The target is a DUF3127 domain-containing protein from Bacteroidota.

Target sequence: MAQVTITGTIKLVGKTQDVSSTFRKRELVITEPSGQRPQHIPVEFTQDRTSLLDAYKTGDEVSVTCYVNGREWTGRDGVTKYFLSLSGNRIERVGAAAGAVPSGAPATAAVPAVPPPGVADMPPAEDDDLPF

Starting binder: SPSEEMFEDMIEEMLDALKDLREELEEVVRKGRGSPEAERKIRRIMREYYSIMMSRLNRNRDELSDEQYEEVRRLYRKKLRKMYEKYMKKARQ

Predicted starting complex, target first:
Amino acid sequence: MAQVTITGTIKLVGKTQDVSSTFRKRELVITEPSGQRPQHIPVEFTQDRTSLLDAYKTGDEVSVTCYVNGREWTGRDGVTKYFLSLSGNRIERVGAAAGAVPSGAPATAAVPAVPPPGVADMPPAEDDDLPF
Amino acid sequence: SPSEEMFEDMIEEMLDALKDLREELEEVVRKGRGSPEAERKIRRIMREYYSIMMSRLNRNRDELSDEQYEEVRRLYRKKLRKMYEKYMKKARQ
């Protein structure tokens, strides 16, 4: 999988979104300076990596290592569209190795281990509910 | 793991498909709200997206656990229902 590193200033740290009971994601937008054409690059953090962003805020200068994720979708007209996203793998502050600032890892994200939901709670016969 | 990667890919693909569907439904409502034709178009489009998305999910069935498969299936059905209710309401105004 292709990998890129983006260095820039945080423009936005999104809130964690629970897409489903077992899948969560969080957006980070980085402004990469590019002379007169700054780039505003969204990076998606998923699952446990969403907590990496707890220690960051708008204005922080960061270096983010991302995987490039490409997907295709063919709609009802038979035309294939391609979607591109960047999946954040690692984030660190630029210049934090200067030493005097303890940017120690935030205390362990003691995200309470949510007990697995009972799989027996799946409703039977879900297929009959779509109104179309 | 391969099954976790496939699970996340299916969810992201499903989100991509929903963006495509939303754009199509917005066009239907913008051009035909208040007409029975708009309501019929919404139903037809929703059925086609459901069929396509379920076909893709079932094609990858063997790469998912039973729990992952049902989670994706349930999520897609839930989001389609909400989108249908939203756009049928808009079409009737």
């Amino acid at each position: 999988m292709a990998q890129v590193t983006i260095t820039g200033t945080i423009k936005l740290v999104g809130k964690t979104q629970d897409v489903s009971s077992t899948f969560r994601k969080r957006e980070l937008v980085i402004t990469e300076p590019s002379g007169q054409r700054p780039q505003h690059i969204p990076v998606e953090f998923t699952q446990d990596r969403t907590s990496l962003l707890d220690a960051y805020k708008t204005g922080d200068e960061v270096s983010v290592t991302c995987y490039v994720n490409g997907r295709e979708w063919t709609g009802r007209d038979g035309v294939t569209k391609y979607f591109l996203s960047l999946s954040g793998n690692r984030i660190e502050r630029v210049g934090a190795a200067a030493g005097a600032v303890p940017s120690g890892a935030p205390a362990t994200a003691a995200v309470p281990a949510v007990p697995p939901p009972g799989v027996a709670d799946m409703p039977p016969a879900e297929d009959d509910d779509l109104p179309f | 793991s391969p099954s976790e990667e496939m699970f996340e890919d299916m969810i992201e693909e499903m989100l991509d498909a929903l963006k495509d569907l939303r754009e199509e439904l917005e066009e239907v409502v913008r051009k035909g709200r208040g007409s029975p034709e708009a309501e019929r178009k919404i139903r037809r489009i929703m059925r086609e997206y459901y069929s396509i998305m379920m076909s893709r999910l079932n094609r990858n069935r063997d790469e998912l656990s039973d729990e992952q498969y049902e989670e994706v299936r349930r999520l897609y059905r839930k989001k389609l229902r909400k989108m249908y209710e939203k756009y049928m309401k808009k079409a009737r105004q």

Every structure and binding effect we discuss is computed, and none has been measured.

We begin with E12Q in the binder's first helix, I52E in its second and E67W in its third. With these in place, the binder is predicted to bind far worse. Q12 trades a salt bridge with the target's K25 for a hydrogen bond to its E44, and W67 reaches target T22. I52 lies against target W73, G75 and R76, whereas glutamate keeps only W73. Putting charge into that snug spot may be costly, though we cannot separate the substitutions. The starting binder remains our incumbent, the best design so far.

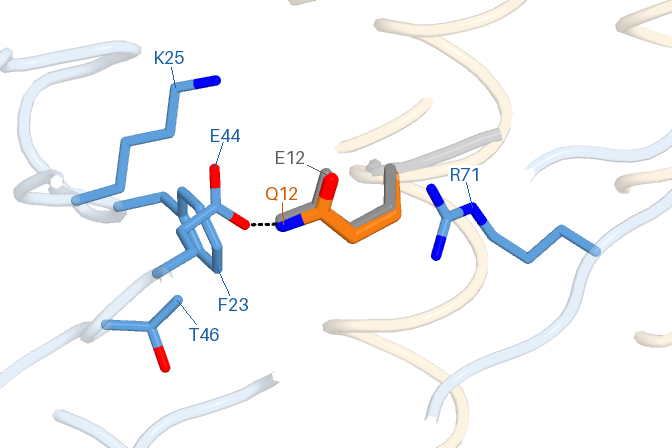
E12Q near target K25, E44 and R71, with the old side chain gray, the new one orange and target residues blue. Here and below, any dashes link polar atoms that lie close in one sampled model; some don't hold up in repeat predictions, and the text doesn't count them.

Next come E8Q, M46L and R73N, one in each helix. In simulations of the complex, this design is predicted to bind about as favorably as the incumbent, which stays. Q8 still rests against the target's F23, and L46 takes over methionine's contact with target F132. N73 gives up a salt bridge to target D127, which suggests that this pairing is dispensable.

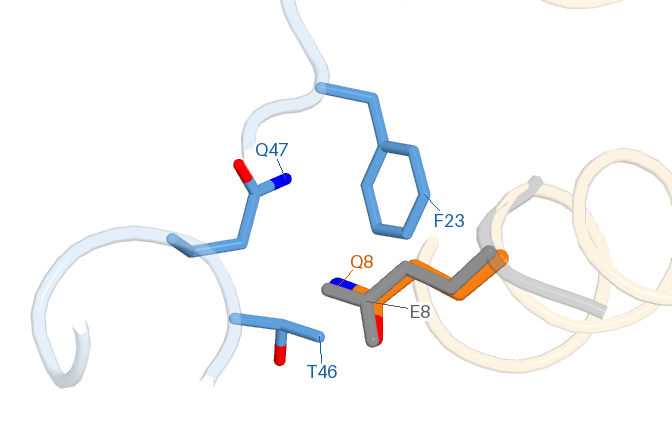
E8Q beside target F23, T46 and Q47.

Now take E13Q in the first helix and E71D in the third. Of the two, incumbent and variant, the better predicted binder is the variant. Position 13 leaves the target's W73 and just grazes its R71. The shorter D71 keeps hydrogen bonds to target S20 and S21 and adds T22, while binder F7 settles against target T22 and F23. A compact carboxylate may suit these hydroxyl-bearing residues, though either substitution could be responsible. We carry both forward.

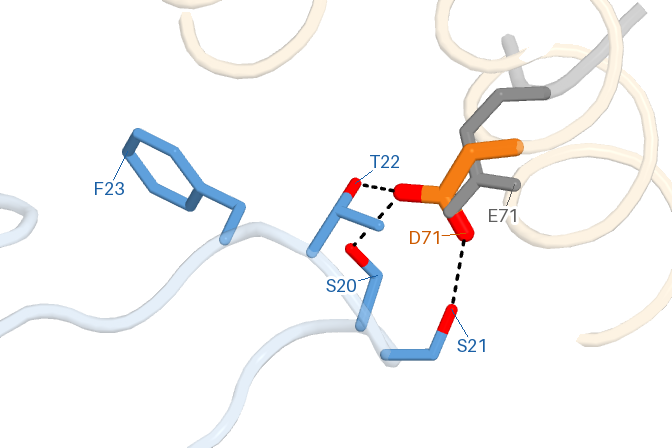
E71D with target S20, S21, T22 and F23.

The next design combines I52Y and M53Y in the second helix with E67I in the third. Its predicted binding is far worse, so we set it aside. Both tyrosines touch the target's W73, and I67 finds target V119. But position 52 again loses target R76, as does binder Y49. We might infer that isoleucine's shape matters here, since a larger ring does not reproduce its contacts.

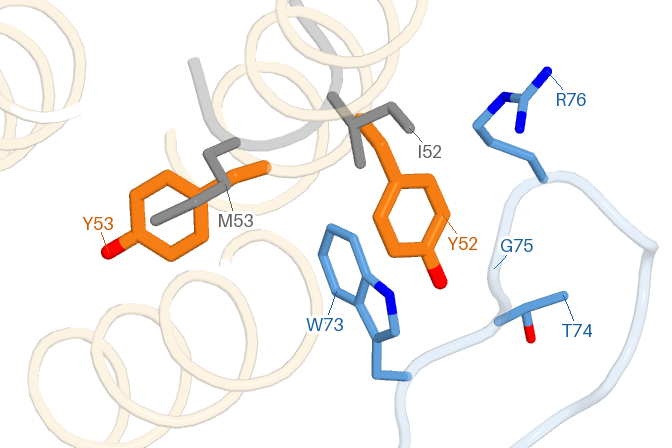
I52Y and M53Y beside target W73, G75 and R76.

Consider D16E in the first helix, with E70Y in the third. In the modelled complex, this design binds less favorably than the incumbent. Position 70 is off the interface before and after. E16 keeps the charge and the contact with target F83, yet loses aspartate's salt bridge to target R71, which binder D9 picks up. One extra methylene seems to misplace the carboxylate. We keep neither substitution.

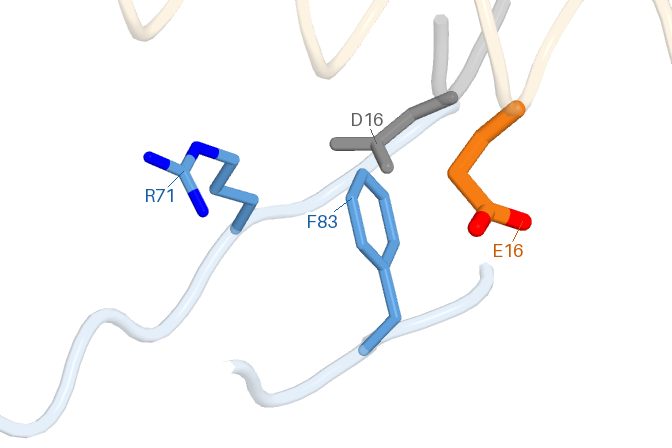
D16E with target R71 and F83.

Now we try E12Y in the first helix and E85R in the third. Between this design and the incumbent, the prediction favors the new design. E12 sits close to the target's E44, like charge against like. Tyrosine replaces that repulsion with a hydrogen bond, keeps target R71 and reaches target F23 and T46, as the binder repositions. Position 85 makes no lasting contact here, so Y12 is the likelier cause. Glutamine also bonded to E44, in a design that fared badly, so the ring may matter too. This becomes the incumbent.

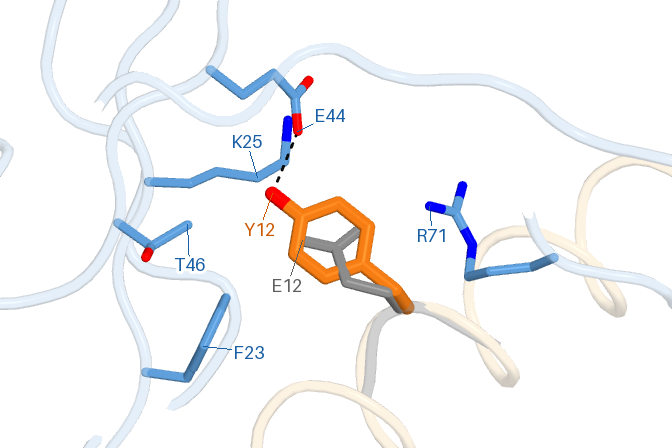
E12Y among target F23, E44, T46 and R71, with the old binder overlaid on the new pose.

D16E returns, now with Y49Q in the second helix. With this pair, the binder is expected to bind worse, and the incumbent stands. E16 again loses the target's R71, and binder D9 again steps in. Q49 keeps target R76 but gives up the tyrosine's contact with target W73. The repeated loss of the salt bridge casts suspicion on position 16.

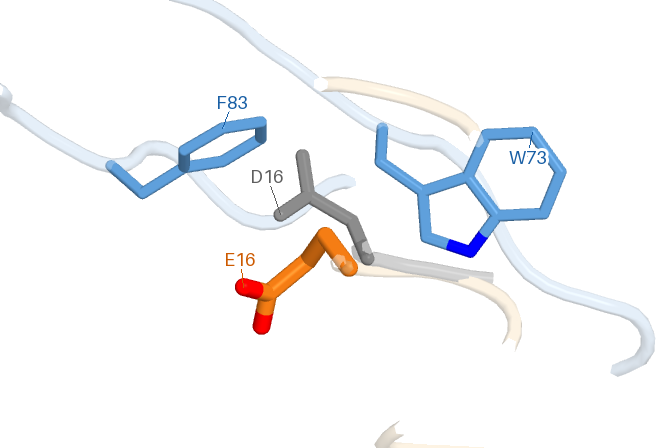
D16E near target W73 and F83, with the old binder overlaid on the new pose.

Next are E48K and I52V in the second helix, with M88F in the third. The simulated complex is far less favorable than the incumbent's, so all are dropped. K48 replaces a salt bridge to the target's R76 with a like charge. V52, only a carbon smaller than isoleucine, holds target W73 but loses R76, as does binder Y49. F88, like the methionine, stays clear of the target. Both changes around R76 could contribute.

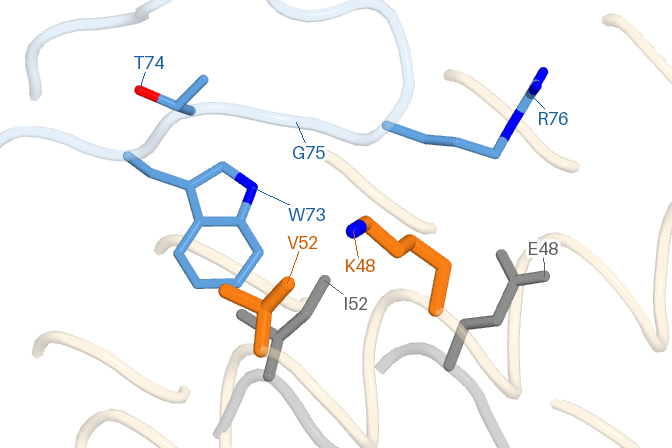
I52V and E48K beside target W73, G75 and R76.

Take R43L in the second helix and K79R in the third. Neither this design nor the incumbent is the clearly better predicted binder, so nothing changes. Position 43 exchanges a salt bridge with the target's D127 for a nonpolar contact with its F132, while R79, previously a noncontacting lysine, brushes target V19. The target's acidic tail, which ends in hydrophobic residues, appears to accept either kind of partner.

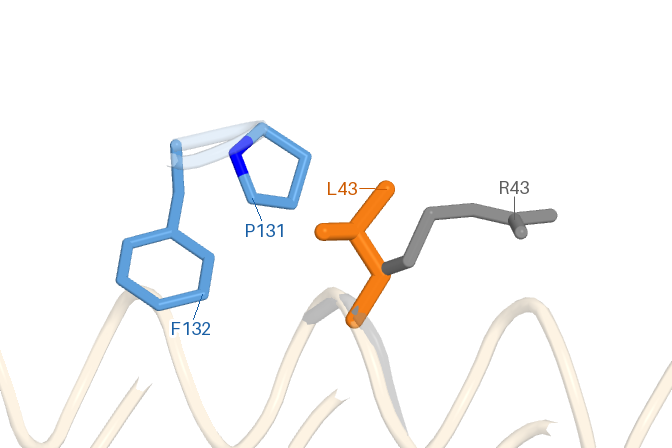
R43L near target P131 and F132, with the old binder overlaid on the new pose.

Y49Q now comes back with D9Q in the first helix. With these in place, the binder is predicted to bind about the same, and we keep the incumbent. Q9 loses a faint contact with the target's R71, and Q49 only skims target W73 and R76. The tyrosine thus looks replaceable, which strengthens the case that D16E caused the earlier decline.

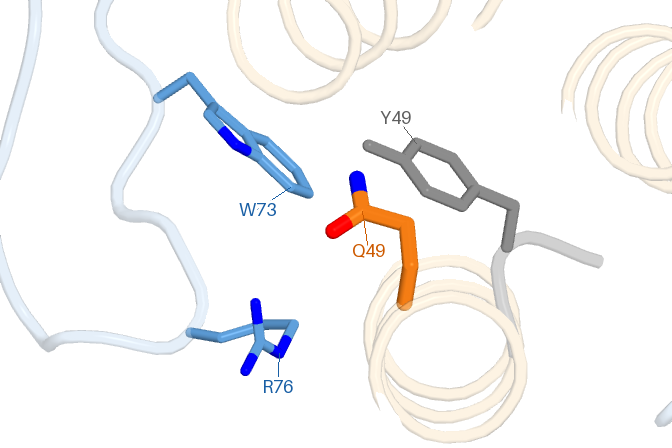
Y49Q beside target W73 and R76.

We turn to D9N and D20L in the first helix, with K79F in the third. In simulations, this design is predicted to bind more favorably than the incumbent. L20 gives up a hydrogen bond to the target's W73 and a salt bridge to its K81, but nestles against both and adds target F83. Aromatic rings and a lysine's hydrocarbon stem make natural surroundings for leucine. N9 only grazes target N69 and R71, and F79 target P117, so L20 is the probable contributor, although it is not tested alone. All three go forward.

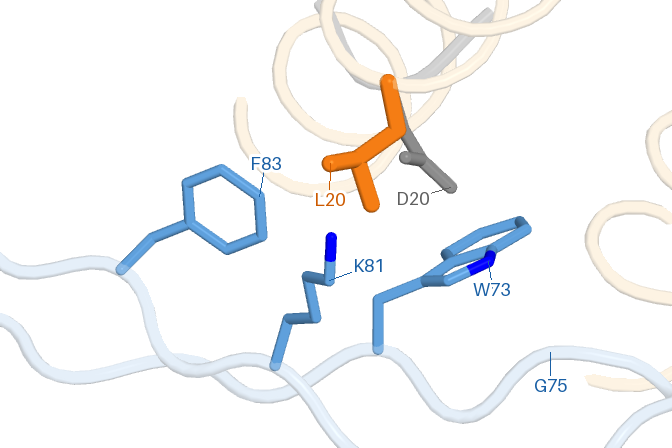
D20L among target W73, K81 and F83.

Now come E8I and A17G, both in the first helix. The prediction gives neither this design nor the incumbent a clear edge, so the incumbent stays. I8 loses a hydrogen bond to the target's T46 but lies against its F23, T46 and Q47. G17, lacking alanine's methyl group, nearly loses target W73. These effects may be small, or they may cancel.

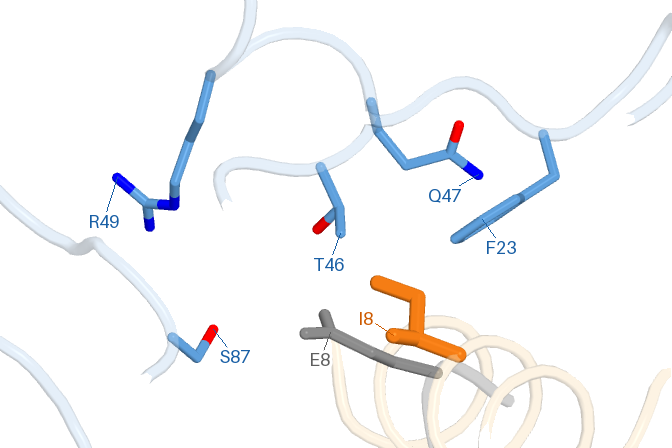
E8I with target F23, T46 and Q47.

Next we pair D16Q in the first helix with R81K in the third. With these, predicted binding is far worse, and both are discarded. Q16 still touches the target's F83 but, being neutral, cannot form the salt bridge to its R71. K81 loses the arginine's contact with target F132, which may add to the cost. Together with the glutamate designs, this suggests that position 16 needs both aspartate's charge and its length.

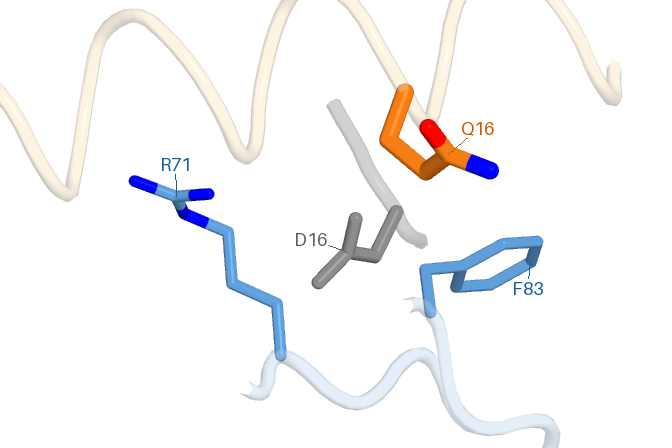
D16Q with target R71 and F83.

Consider K19H in the first helix and Y84R in the third. In the modelled complex, this design binds about as favorably as the incumbent, which we retain. H19 makes fuller contact with the target's F83 than lysine does. R84 keeps target F132 but releases target L130, which binder R77 and R81 take up instead. Again, the tail's contacts seem able to rearrange at little cost.

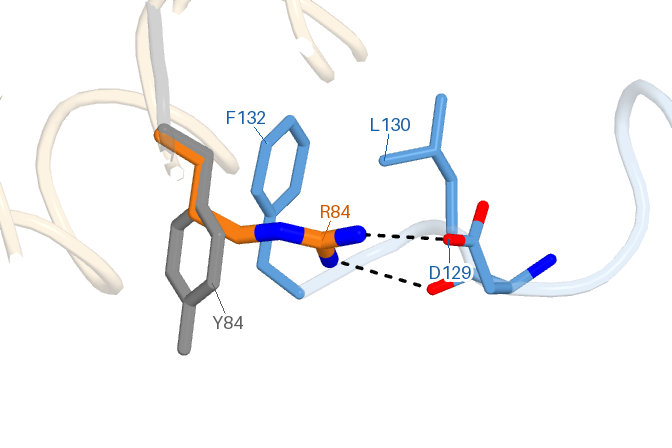
Y84R near target L130 and F132, with the old binder overlaid on the new pose.

Now try D71W and Y84F, both in the third helix. Of the two designs, the incumbent is the better predicted binder by far, and it stays. W71 spreads across the target's T22, P117 and D121 through P123, but forfeits aspartate's hydrogen bonds to target S20 and T22. F84 keeps target F132 and swaps L130 for P131. Since position 84 has tolerated even arginine, the lost polar anchor at 71 is the likelier explanation.

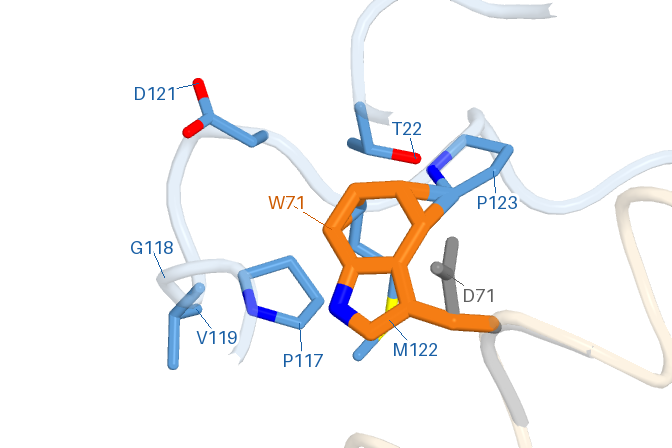
D71W with target T22, P117, M122 and P123, with the old binder overlaid on the new pose.

Staying in the third helix, we make Y76E and K82N. The binder is expected to bind about the same, so neither is adopted. E76 loses a marginal contact with the target's W73, while N82 reaches target M122, which the lysine does not. Both positions appear peripheral.

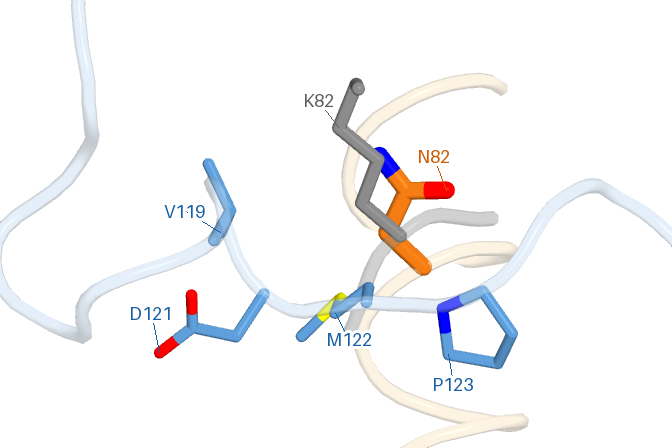
K82N near target D121, M122 and P123.

L80F and K82R also lie in the third helix. In simulations, this design roughly matches the incumbent, which holds its place. F80 meets the target's F132 just as leucine does, and position 82 has no lasting contact either way. An aromatic ring apparently offers no advantage over leucine here.

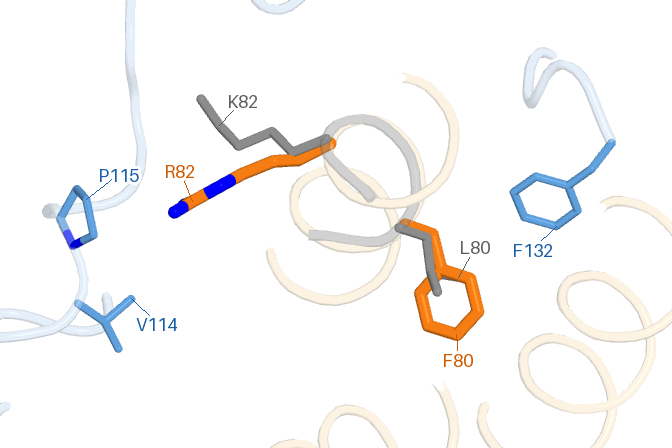
K82R and L80F with target V114, P115 and F132, with the old binder overlaid on the new pose.

Then we have L20S in the first helix, with F79Y and L80A in the third. The prediction favors the incumbent by a wide margin. Small, polar S20 loses the target's F83 and only brushes its W73 and K81. Y79 still grazes target P117, and A80 still touches target F132, though with less bulk. The result fits a need for leucine's hydrophobic surface at 20, but L80A may share the cost.

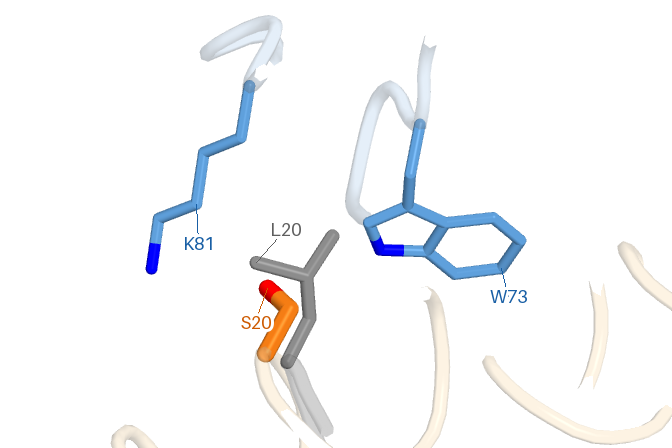
L20S beside target W73 and K81, with the old binder overlaid on the new pose.

The best design overall therefore carries D9N, E12Y, E13Q, D20L, E71D, K79F and E85R. It is predicted to bind far better than the starting binder, and its interface is modelled with confidence.

Final binder: SPSEEMFENMIYQMLDALKLLREELEEVVRKGRGSPEAERKIRRIMREYYSIMMSRLNRNRDELSDEQYEDVRRLYRKFLRKMYRKYMKKARQ

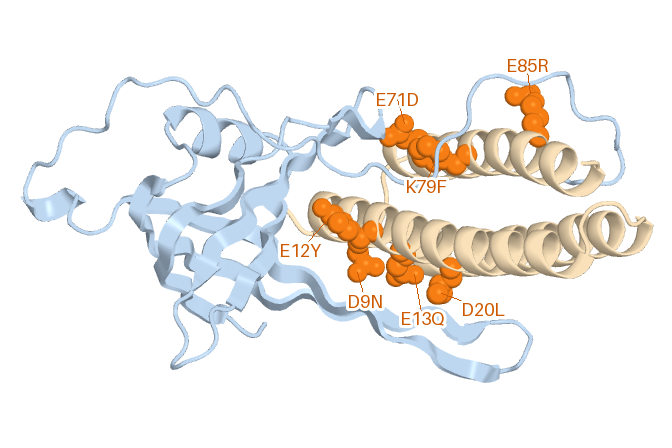
The final complex, with the target pale blue, the binder pale orange and side chains that differ from the start as orange spheres.

So what does this target want? Remembering that our substitutions always came in groups, the predictions favor tyrosine at binder position 12, covering target F23 and hydrogen bonding to E44, and aspartate at 16, paired with target R71. They favor leucine at 20, against target W73, K81 and F83, and isoleucine at 52, against target W73, G75 and R76. At 71, they favor a short hydrogen bond acceptor for target S20 and T22. The tail around target F132 seems more forgiving, accepting varied side chains at binder positions 43, 46 and 84, and leucine or phenylalanine at 80.

The predictions argue against lengthening or neutralizing D16, replacing I52, putting a small polar residue at 20 or a bulky ring at 71, and placing like charges beside target E44 or R76.